# Mutations in an antibody Fv against a thioredoxin-like protein

The target was a bacterial thioredoxin-like fold domain-containing protein.

Target sequence: MIIKVVGTGCARCAEAENIVTTAVRETGGTATVEKVTDLKEMMLLGIMSTPAVVIDGRVMCAGRVPSGREAREWVAGGAAP

Starting Fv, numbered sequentially along each chain: VH: QVQLQESGPGLVKPSETLSLTCTVSGFSIEYFFWHWVRQAPGKGLEWLGVIIDADNTYYNTPFTSRLTISVDTSKNQFSLKLSSVTAADTAVYYCARAGDMAFEHWGQGTLVTVSS VL: EIVLTQSPDFQSVTPKEKVTITCRASQSVGTRLHWYQQKPDQSPKLLIKHASTLHSGIPSRFSGSGSGTDFTLTINSLEAEDAATYYCQQTKGLPFTFGQGTKLEIK

Computed backbone of the complex, before any changes:
């Protein structure tokens, strides 16, 4: 599982990253968390707002910070956007 | 409820800089990608570029040396400057916001004429 | 750069007819192709996003289809208010590009 946290480093982007990394730690998962800050890569992923979370190529949220509950559900394999 | 409105001078002399501002209301300019598009009279739509923030812009190839897009979050505005203009830069200029990749929100457009 | 070629450039149409407009991409854009309607002295208006998804508030007589390089906008039972210029746009790659436009006029 590859989780991409998409954003330009703003406070909400940092919060989204923290929530996702916490969810991975809490579930004991082996997911890889990557930051995406490059505009061309964001467009290739289909992201037009930040922060965003992309899991295995699927956009889980964009233009908002996910909840801790959502993030845990996504990491546990119950992913629905 | 999201509204975009272009503003700036409608007449610009050749070789000078065209300068426009897009004012965003009903929504915070932060967290979204903001675009400029133009349309020469009787012609099609031409995408100019996009901005997220001061460090994240992309300009269409013909404009890379002349175009600057900037954002002012304190005023909820983003701006366009196009230097060294000629008559070929006469167009209606639109600001736009993409939602789900498509351009769902457009300004009303402002005509800029480049003439002596 | 991905070039979008529309066909036809111009079409004179009769109300209640079915109208089709095509857009061909110089390389695959997947489903990242969108359609806009523009009436004189107005801003473009989004009709169809992601090749086939009708935008909120757009009449159901409009539909879109295709993927990859070949796309079609269909107006099923044309109305007089549909006289406008139609543009396709790709957002697969930067720079974003538009087709040259298709102008529909009422006979």
């Amino acid at each position: 599982m590859i989780i991409k946290v998409v954003g330009t480093g703003c406070a909400r982007c940092a919060e989204a990253e923290n929530i996702v990394t916490t969810a991975v730690r809490e579930t004991g998962g082996t997911a890889t968390v990557e930051k995406v800050t490059d505009l061309k890569e964001m467009m290739l992923l289909g992201i037009m707002s930040t922060p965003a979370v992309v899991i295995d190529g699927r956009v889980m949220c964009a233009g908002r910070v996910p909840s801790g509950r959502e993030a845990r559900e996504w990491v546990a394999g119950g992913a629905a956007p | 409820q999201v509204q975009l409105q272009e503003s700036g001078p409608g007449l610009v002399k050749p070789s000078e800089t065209l300068s426009l501002t897009c004012t965003v209301s009903g929504f915070s300019i932060e967290y979204f990608f903001w675009h400029w598009v133009r349309q020469a009279p009787g012609k099609g739509l031409e995408w100019l570029g996009v901005i997220i923030d001061a460090d994240n812009t992309y300009y269409n190839t013909p404009f890379t040396s002349r175009l600057t897009i900037s954002v002012d979050t304190s005023k909820n505005q983003f701006s366009l400057k196009l230097s060294s203009v000629t008559a070929a830069d006469t167009a209606v200029y639109y600001c736009a916001r993409a939602g789900d990749m498509a351009f769902e929100h457009w300004g009303q457009g402002t005509l800029v004429t480049v003439s002596s | 750069e991905i070039v979008l070629t529309q066909s036809p450039d111009f079409q004179s149409v009769t109300p209640k007819e079915k109208v089709t407009i095509t857009c061909r991409a110089s390389q695959s854009v997947g489903t990242r192709l969108h359609w806009y309607q523009q009436k004189p002295d107005q801003s473009p208006k989004l009709l169809i996003k992601h090749a086939s998804t009708l935008h909120s508030g757009i009449p159901s007589r409009f539909s879109g289809s295709g993927s990859g390089t070949d796309f079609t906008l269909t107006i099923n039972s044309l109305e007089a208010e549909d006289a406008a210029t139609y543009y396709c746009q790709q957002t697969k790659g930067l720079p974003f590009t538009f087709g040259q436009g298709t102008k529909l006029e009422i006979k």

All structures and outcomes below reflect computed predictions of the interface, and none was measured experimentally.

## Round 1: heavy-chain Phe32Tyr

Heavy-chain Phe32, which rested against target Ser49 from CDR-H1, became tyrosine. Predicted affinity was essentially unchanged, and the starting Fv remained the parent sequence. Tyrosine kept the same contact, suggesting that its hydroxyl added little.

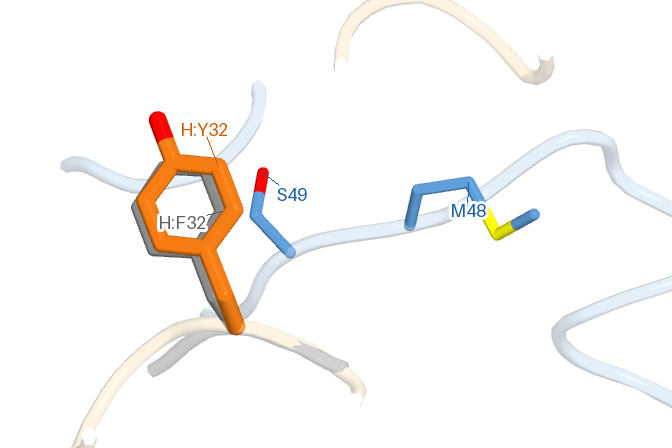
Heavy-chain Phe32Tyr near target Met48 and Ser49, with the old side chain gray, the new one orange and target residues blue. In every panel, a dashed line is a polar contact in that particular model; only those that persist from model to model count as bonds in the text.

## Round 2: heavy-chain Phe32Met and Ala98Leu, light-chain Arg32Lys

Before mutation, heavy-chain Phe32 touched target Ser49 and heavy-chain Ala98 (CDR-H3) touched target Met48. Light-chain Arg32 (CDR-L1) hydrogen-bonded to the backbone of target Met43 and Leu44. The variant came out behind in the prediction and was dropped. It could not be placed reliably, leaving the cause unresolved.

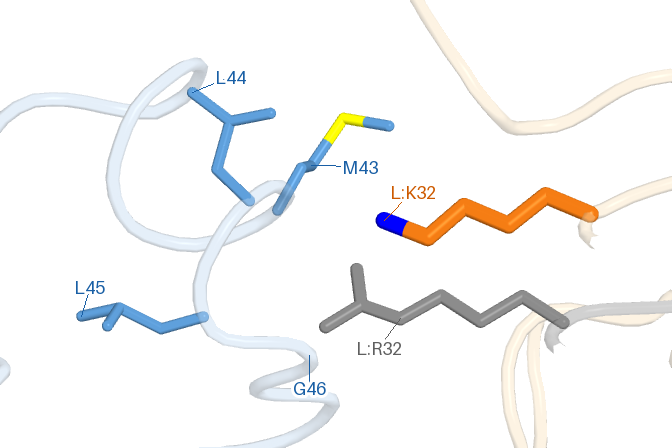
Light-chain Arg32Lys beside target Met43, Leu44, Leu45 and Gly46.

## Round 3: heavy-chain Phe33Met, light-chain Arg32Ile

Isoleucine replaced the hydrogen-bonding light-chain arginine, and methionine replaced heavy-chain Phe33, which lay against target Met42, Met43 and the Ile47–Thr50 loop. The pair was predicted to destabilize the complex and was discarded. No dependable structure emerged, but losing either the broad aromatic surface or the hydrogen bonds could have contributed.

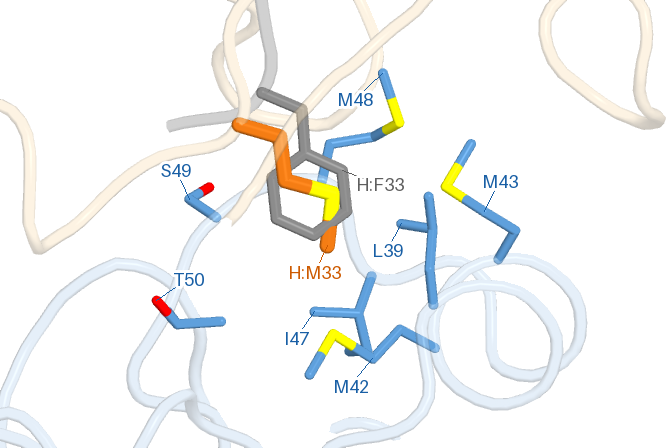
Heavy-chain Phe33Met among target Met42, Met43, Ile47 and Met48.

## Round 4: heavy-chain Met101Asn

In CDR-H3, heavy-chain Met101 contacted target Gly46 and Met48. Changing it to asparagine had a neutral predicted effect, so methionine stayed. Asparagine kept both contacts and hydrogen-bonded to the Gly46 backbone, while heavy-chain Ile52 reached target Met42. The cost of stripping water from the amide may have offset these gains.

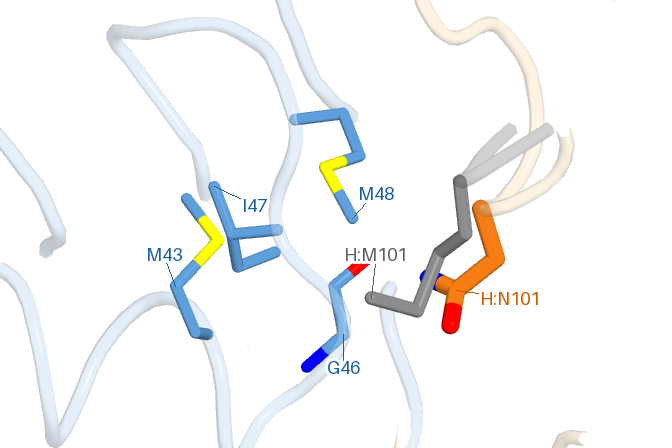
Heavy-chain Met101Asn near target Gly46 and Met48.

## Round 5: light-chain Arg32Asn

Light-chain Arg32, bonded to the target backbone at Met43 and Leu44, was mutated alone to asparagine. Predicted affinity was lower, and the parent sequence stood. Although the binding geometry was uncertain, asparagine was plausibly too short to reach those backbone groups.

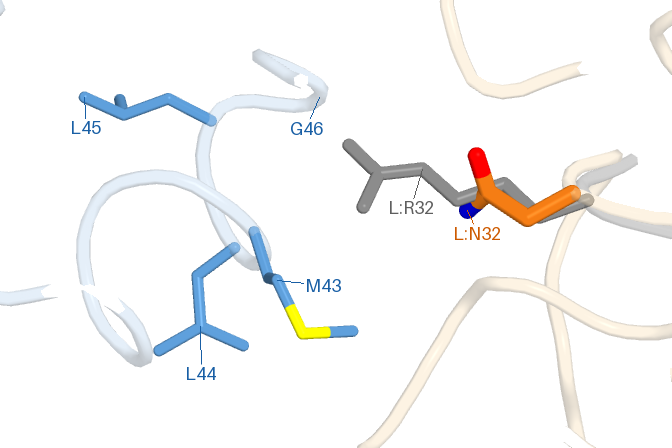
Light-chain Arg32Asn beside target Met43 and Leu44.

## Round 6: light-chain Arg32Phe

The same backbone-binding arginine became phenylalanine. This mutation was expected to hurt and was not kept. Its contacts could not be established, but phenylalanine offers neither hydrogen-bond donors nor positive charge, both of which suit carbonyls at the end of a helix.

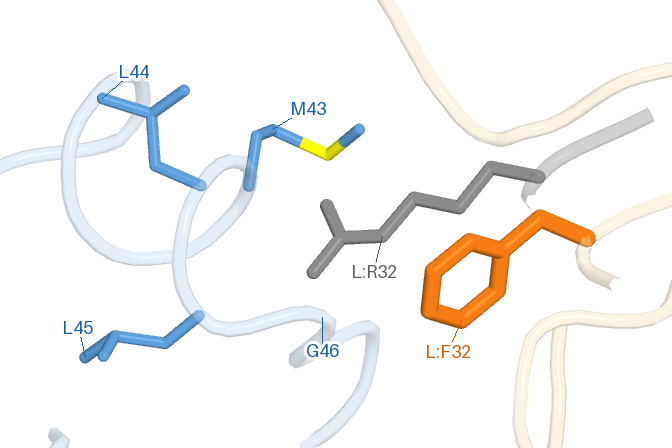
Light-chain Arg32Phe beside target Met43 and Leu44.

## Round 7: heavy-chain Tyr31Lys, Val50Gly and Ile52Leu

Heavy-chain Tyr31 had touched target Cys10 and hydrogen-bonded to target Arg12. In CDR-H2, Val50 and Ile52 had met target Leu39, with Ile52 also reaching target Thr8. Mutating all three had a strongly negative predicted effect, and the parent sequence was retained. The complex was poorly defined. Lysine may have repelled Arg12, and glycine may have left a cavity.

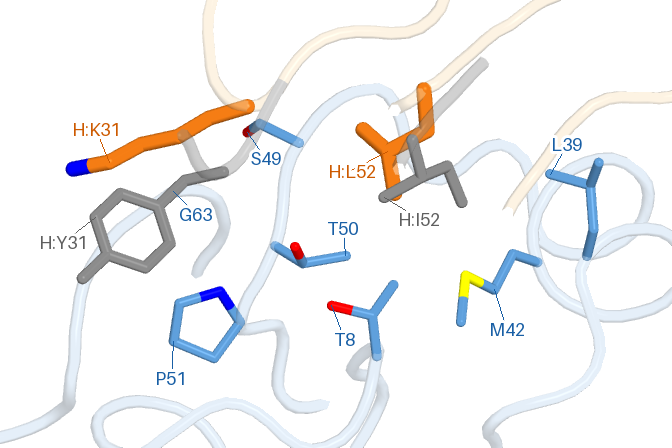
Heavy-chain Tyr31Lys and Ile52Leu with target Thr8, Leu39, Ser49 and Thr50.

## Round 8: heavy-chain Phe32Tyr, Ile52Leu and Asn56Leu

Heavy-chain Phe32 had contacted target Ser49, and heavy-chain Ile52 had contacted target Thr8 and Leu39. Asn56 in CDR-H2 had only grazed target Thr8, Thr37 and Leu39. The triple mutant came out ahead in the prediction and became the parent sequence.

Heavy-chain Leu56 settled against target Thr8, Leu39 and Met42, while Tyr32 kept its contact and Leu52 retained only target Thr8. Heavy-chain Phe33 and light-chain Phe96 lost some contact with the target loop. Covering a largely hydrophobic patch with leucine was a plausible benefit, although that mutation was not isolated.

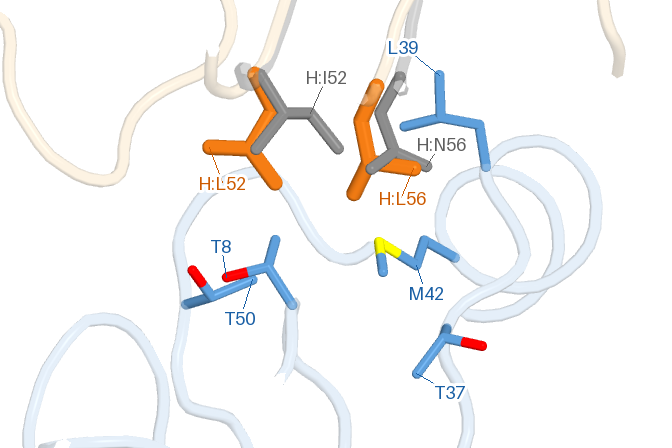
Heavy-chain Asn56Leu and Ile52Leu with target Thr8, Leu39 and Met42.

## Round 9: heavy-chain Asp53Ile, light-chain Arg32Leu and Phe96Thr

Heavy-chain Asp53 had hydrogen-bonded to target Thr8, and light-chain Arg32 to the target helix. Light-chain Phe96 (CDR-L3) had brushed target Met43. Predicted affinity was much lower after the mutations, which were rejected. No reliable arrangement was found, but replacing hydrogen-bonding side chains with aliphatic ones probably contributed.

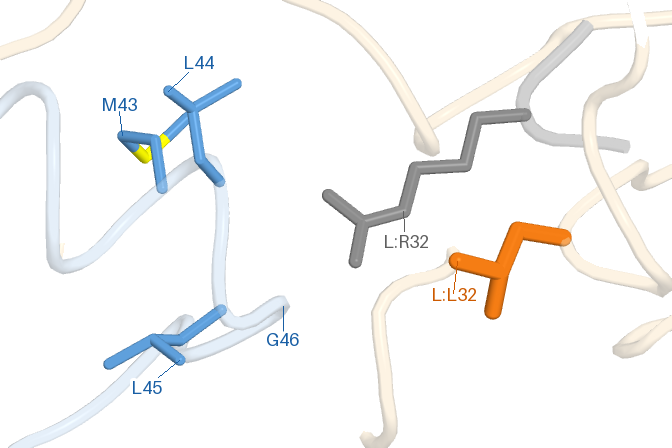
Light-chain Arg32Leu beside target Met43 and Leu44.

## Round 10: heavy-chain Asp55Gly and Leu56Lys, light-chain Leu94Met

Heavy-chain Asp55 had no lasting target contact, whereas its neighbor Leu56 covered target Thr8, Leu39 and Met42. Light-chain Leu94 touched target Lys40 and Met43. The variant fell behind in the prediction and was set aside. Heavy-chain Lys56 lost target Met42, although light-chain Met94 added target Leu39 and heavy-chain Leu52 broadened its contacts. A charge beside the hydrophobic patch may have outweighed the extra packing.

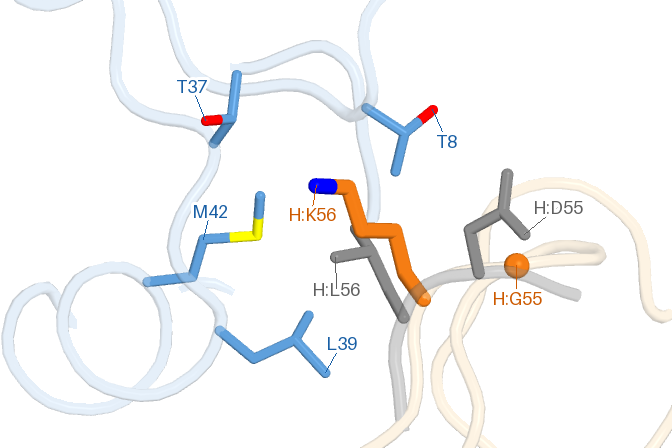
Heavy-chain Leu56Lys and Asp55Gly with target Thr8, Leu39 and Met42.

## Round 11: heavy-chain Tyr32Phe, light-chain Thr91Ser and Phe96Leu

Heavy-chain Tyr32 had rested on target Ser49, light-chain Thr91 had no persistent contact, and light-chain Phe96 had skimmed target Met43. Together the mutations were predicted to destabilize the complex, and none was adopted. Heavy-chain Phe32 kept the Ser49 contact, light-chain Leu96 engaged Met43 more firmly, and heavy-chain Met101 lost target Gly46. With gains elsewhere too, the contacts did not explain the result.

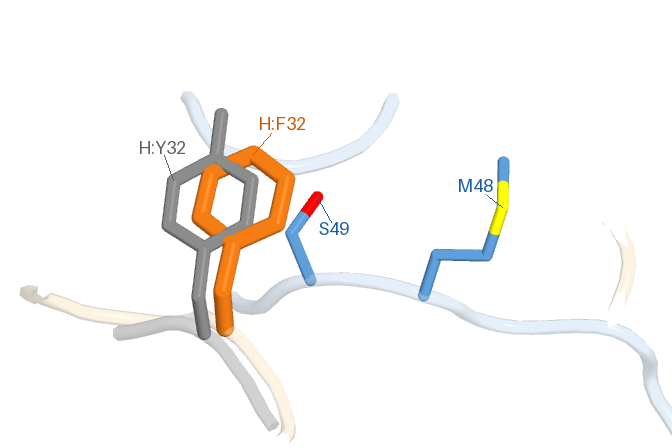
Heavy-chain Tyr32Phe near target Met48 and Ser49.

## Round 12: heavy-chain Leu52Phe

Heavy-chain Leu52, in contact with target Thr8, was enlarged to phenylalanine. The predicted effect was negative, so leucine remained. The ring reached target Thr50 as well as Thr8, but its rigid bulk may have fitted poorly between these small polar residues.

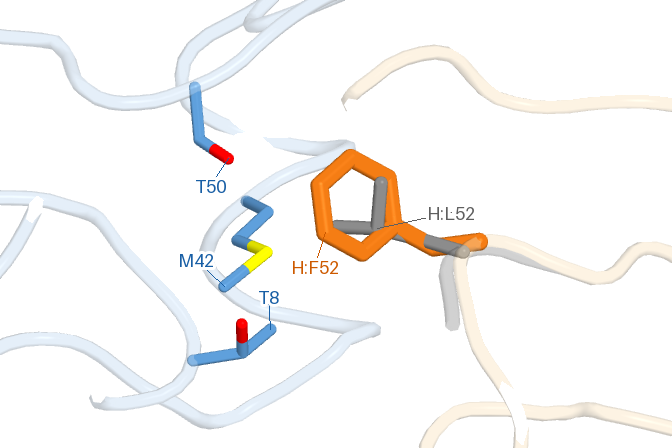
Heavy-chain Leu52Phe with target Thr8, Met42 and Thr50.

## Round 13: heavy-chain Thr57Ile

Isoleucine replaced heavy-chain Thr57, a CDR-H2 residue in glancing contact with target Leu39. Predicted affinity was higher, and the mutation entered the parent sequence. Ile57 itself remained peripheral, but heavy-chain Phe33 regained target Ile47 and heavy-chain Leu52 reached target Thr50. The benefit may therefore have been indirect, through loop positioning.

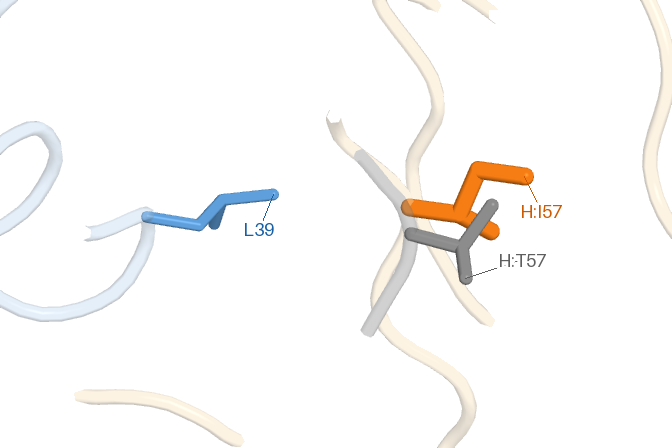
Heavy-chain Thr57Ile near target Leu39.

## Round 14: heavy-chain Leu56Thr, Ile57Val and Ala98Phe

Heavy-chain Leu56 had covered target Thr8, Leu39 and Met42, while heavy-chain Ile57 and Ala98 had lightly touched target Leu39 and Met48, respectively. The combination was expected to hurt and was dropped. Heavy-chain Thr56 fell short of target Met42. Heavy-chain Phe98 met target Met43 and Met48, but heavy-chain Phe33 lost its backbone hydrogen bond to Met48. Either loss could have outweighed the contacts gained.

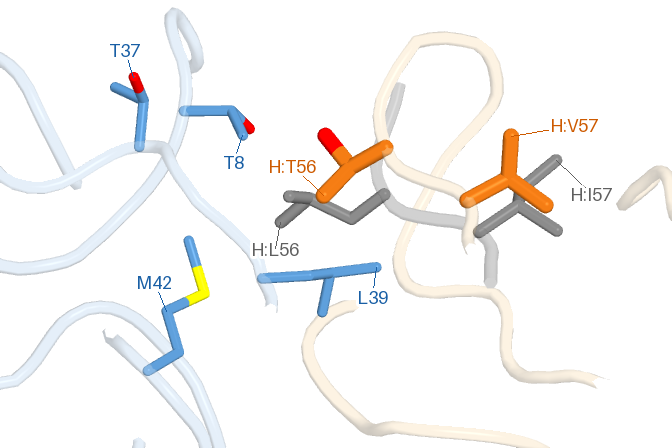
Heavy-chain Leu56Thr and Ile57Val with target Thr8, Leu39 and Met42.

## Round 15: heavy-chain Tyr32Phe and Leu56Asn, light-chain Arg32Asn

In the parent sequence, heavy-chain Tyr32 touched target Met48 and Ser49, heavy-chain Leu56 covered the hydrophobic patch, and light-chain Arg32 bonded to the target helix. The variant came out far behind in the prediction and was discarded. Heavy-chain Phe32 kept only target Ser49, heavy-chain Asn56 merely grazed the patch, and light-chain Asn32 made no sustained contact. Weakening separate anchors at once may explain the size of the drop.

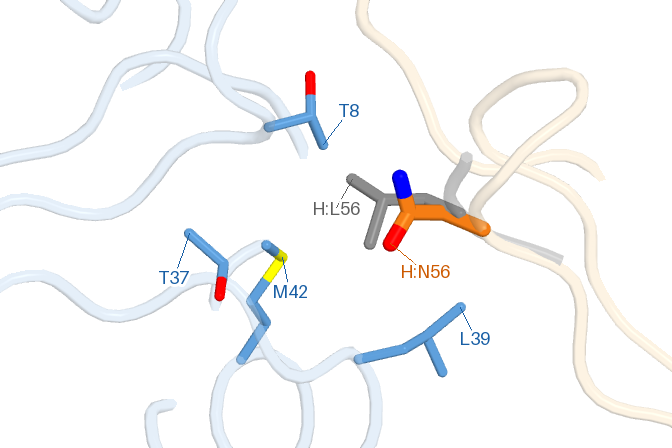
Heavy-chain Leu56Asn with target Thr8, Thr37, Leu39 and Met42.

## Round 16: light-chain Lys92Leu and Gly93Thr

In CDR-L3, light-chain Lys92 had lain against target Leu44, and light-chain Gly93 had no stable contact. The pair of mutations was predicted to stabilize the complex and was carried forward. Leu92 kept the Leu44 contact, Thr93 gained none, and heavy-chain Tyr58 lost target Leu39. Leucine may have suited its nonpolar partner better, or threonine may have stiffened the loop; the contacts did not settle this.

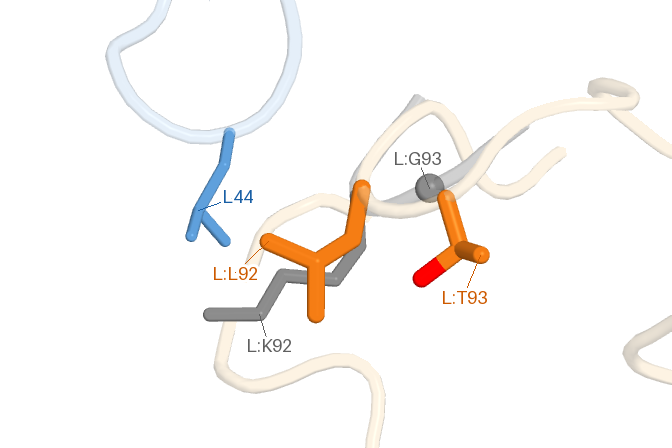
Light-chain Lys92Leu and Gly93Thr near target Leu44.

## Final sequence

The best design carried heavy-chain Phe32Tyr, Ile52Leu, Asn56Leu and Thr57Ile with light-chain Lys92Leu and Gly93Thr. Its interface was confidently modelled, and its predicted affinity was much higher than that of the starting Fv.

Final Fv: VH: QVQLQESGPGLVKPSETLSLTCTVSGFSIEYYFWHWVRQAPGKGLEWLGVILDADLIYYNTPFTSRLTISVDTSKNQFSLKLSSVTAADTAVYYCARAGDMAFEHWGQGTLVTVSS VL: EIVLTQSPDFQSVTPKEKVTITCRASQSVGTRLHWYQQKPDQSPKLLIKHASTLHSGIPSRFSGSGSGTDFTLTINSLEAEDAATYYCQQTLTLPFTFGQGTKLEIK

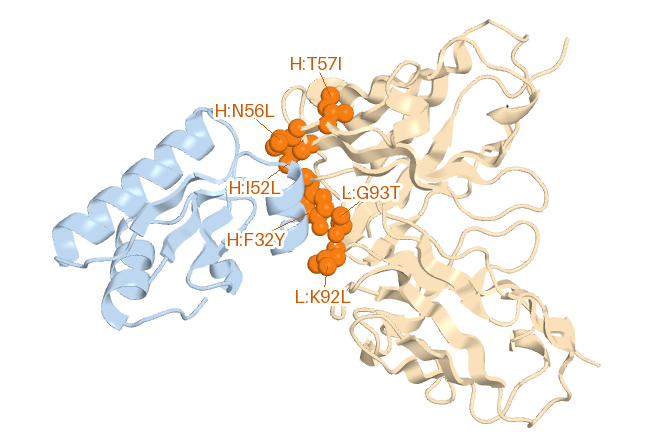
The final complex, with the target pale blue, the binder pale orange and side chains that differ from the start as orange spheres.

## What the predictions favored

The predictions favored hydrophobic coverage of the target helix around Leu39–Leu44, with leucines at heavy-chain position 56 and light-chain positions 92 and 94. They also favored arginine at light-chain position 32, a long, charged donor for the helix backbone. Every variant lacking it fell behind, including the single mutants.

Along the target's Ile47–Thr50 loop, the favored design had aromatic residues at heavy-chain positions 31–33, with backbone hydrogen bonds to target Met48 and Thr50. Isoleucine was preferred to threonine at heavy-chain position 57, and leucine to phenylalanine at heavy-chain position 52.

Besides losing the arginine, the changes to avoid included polar residues at heavy-chain position 56 and bulky ones at heavy-chain position 98, although that evidence came only from combined mutations. Extra contacts alone did not reliably raise predicted affinity.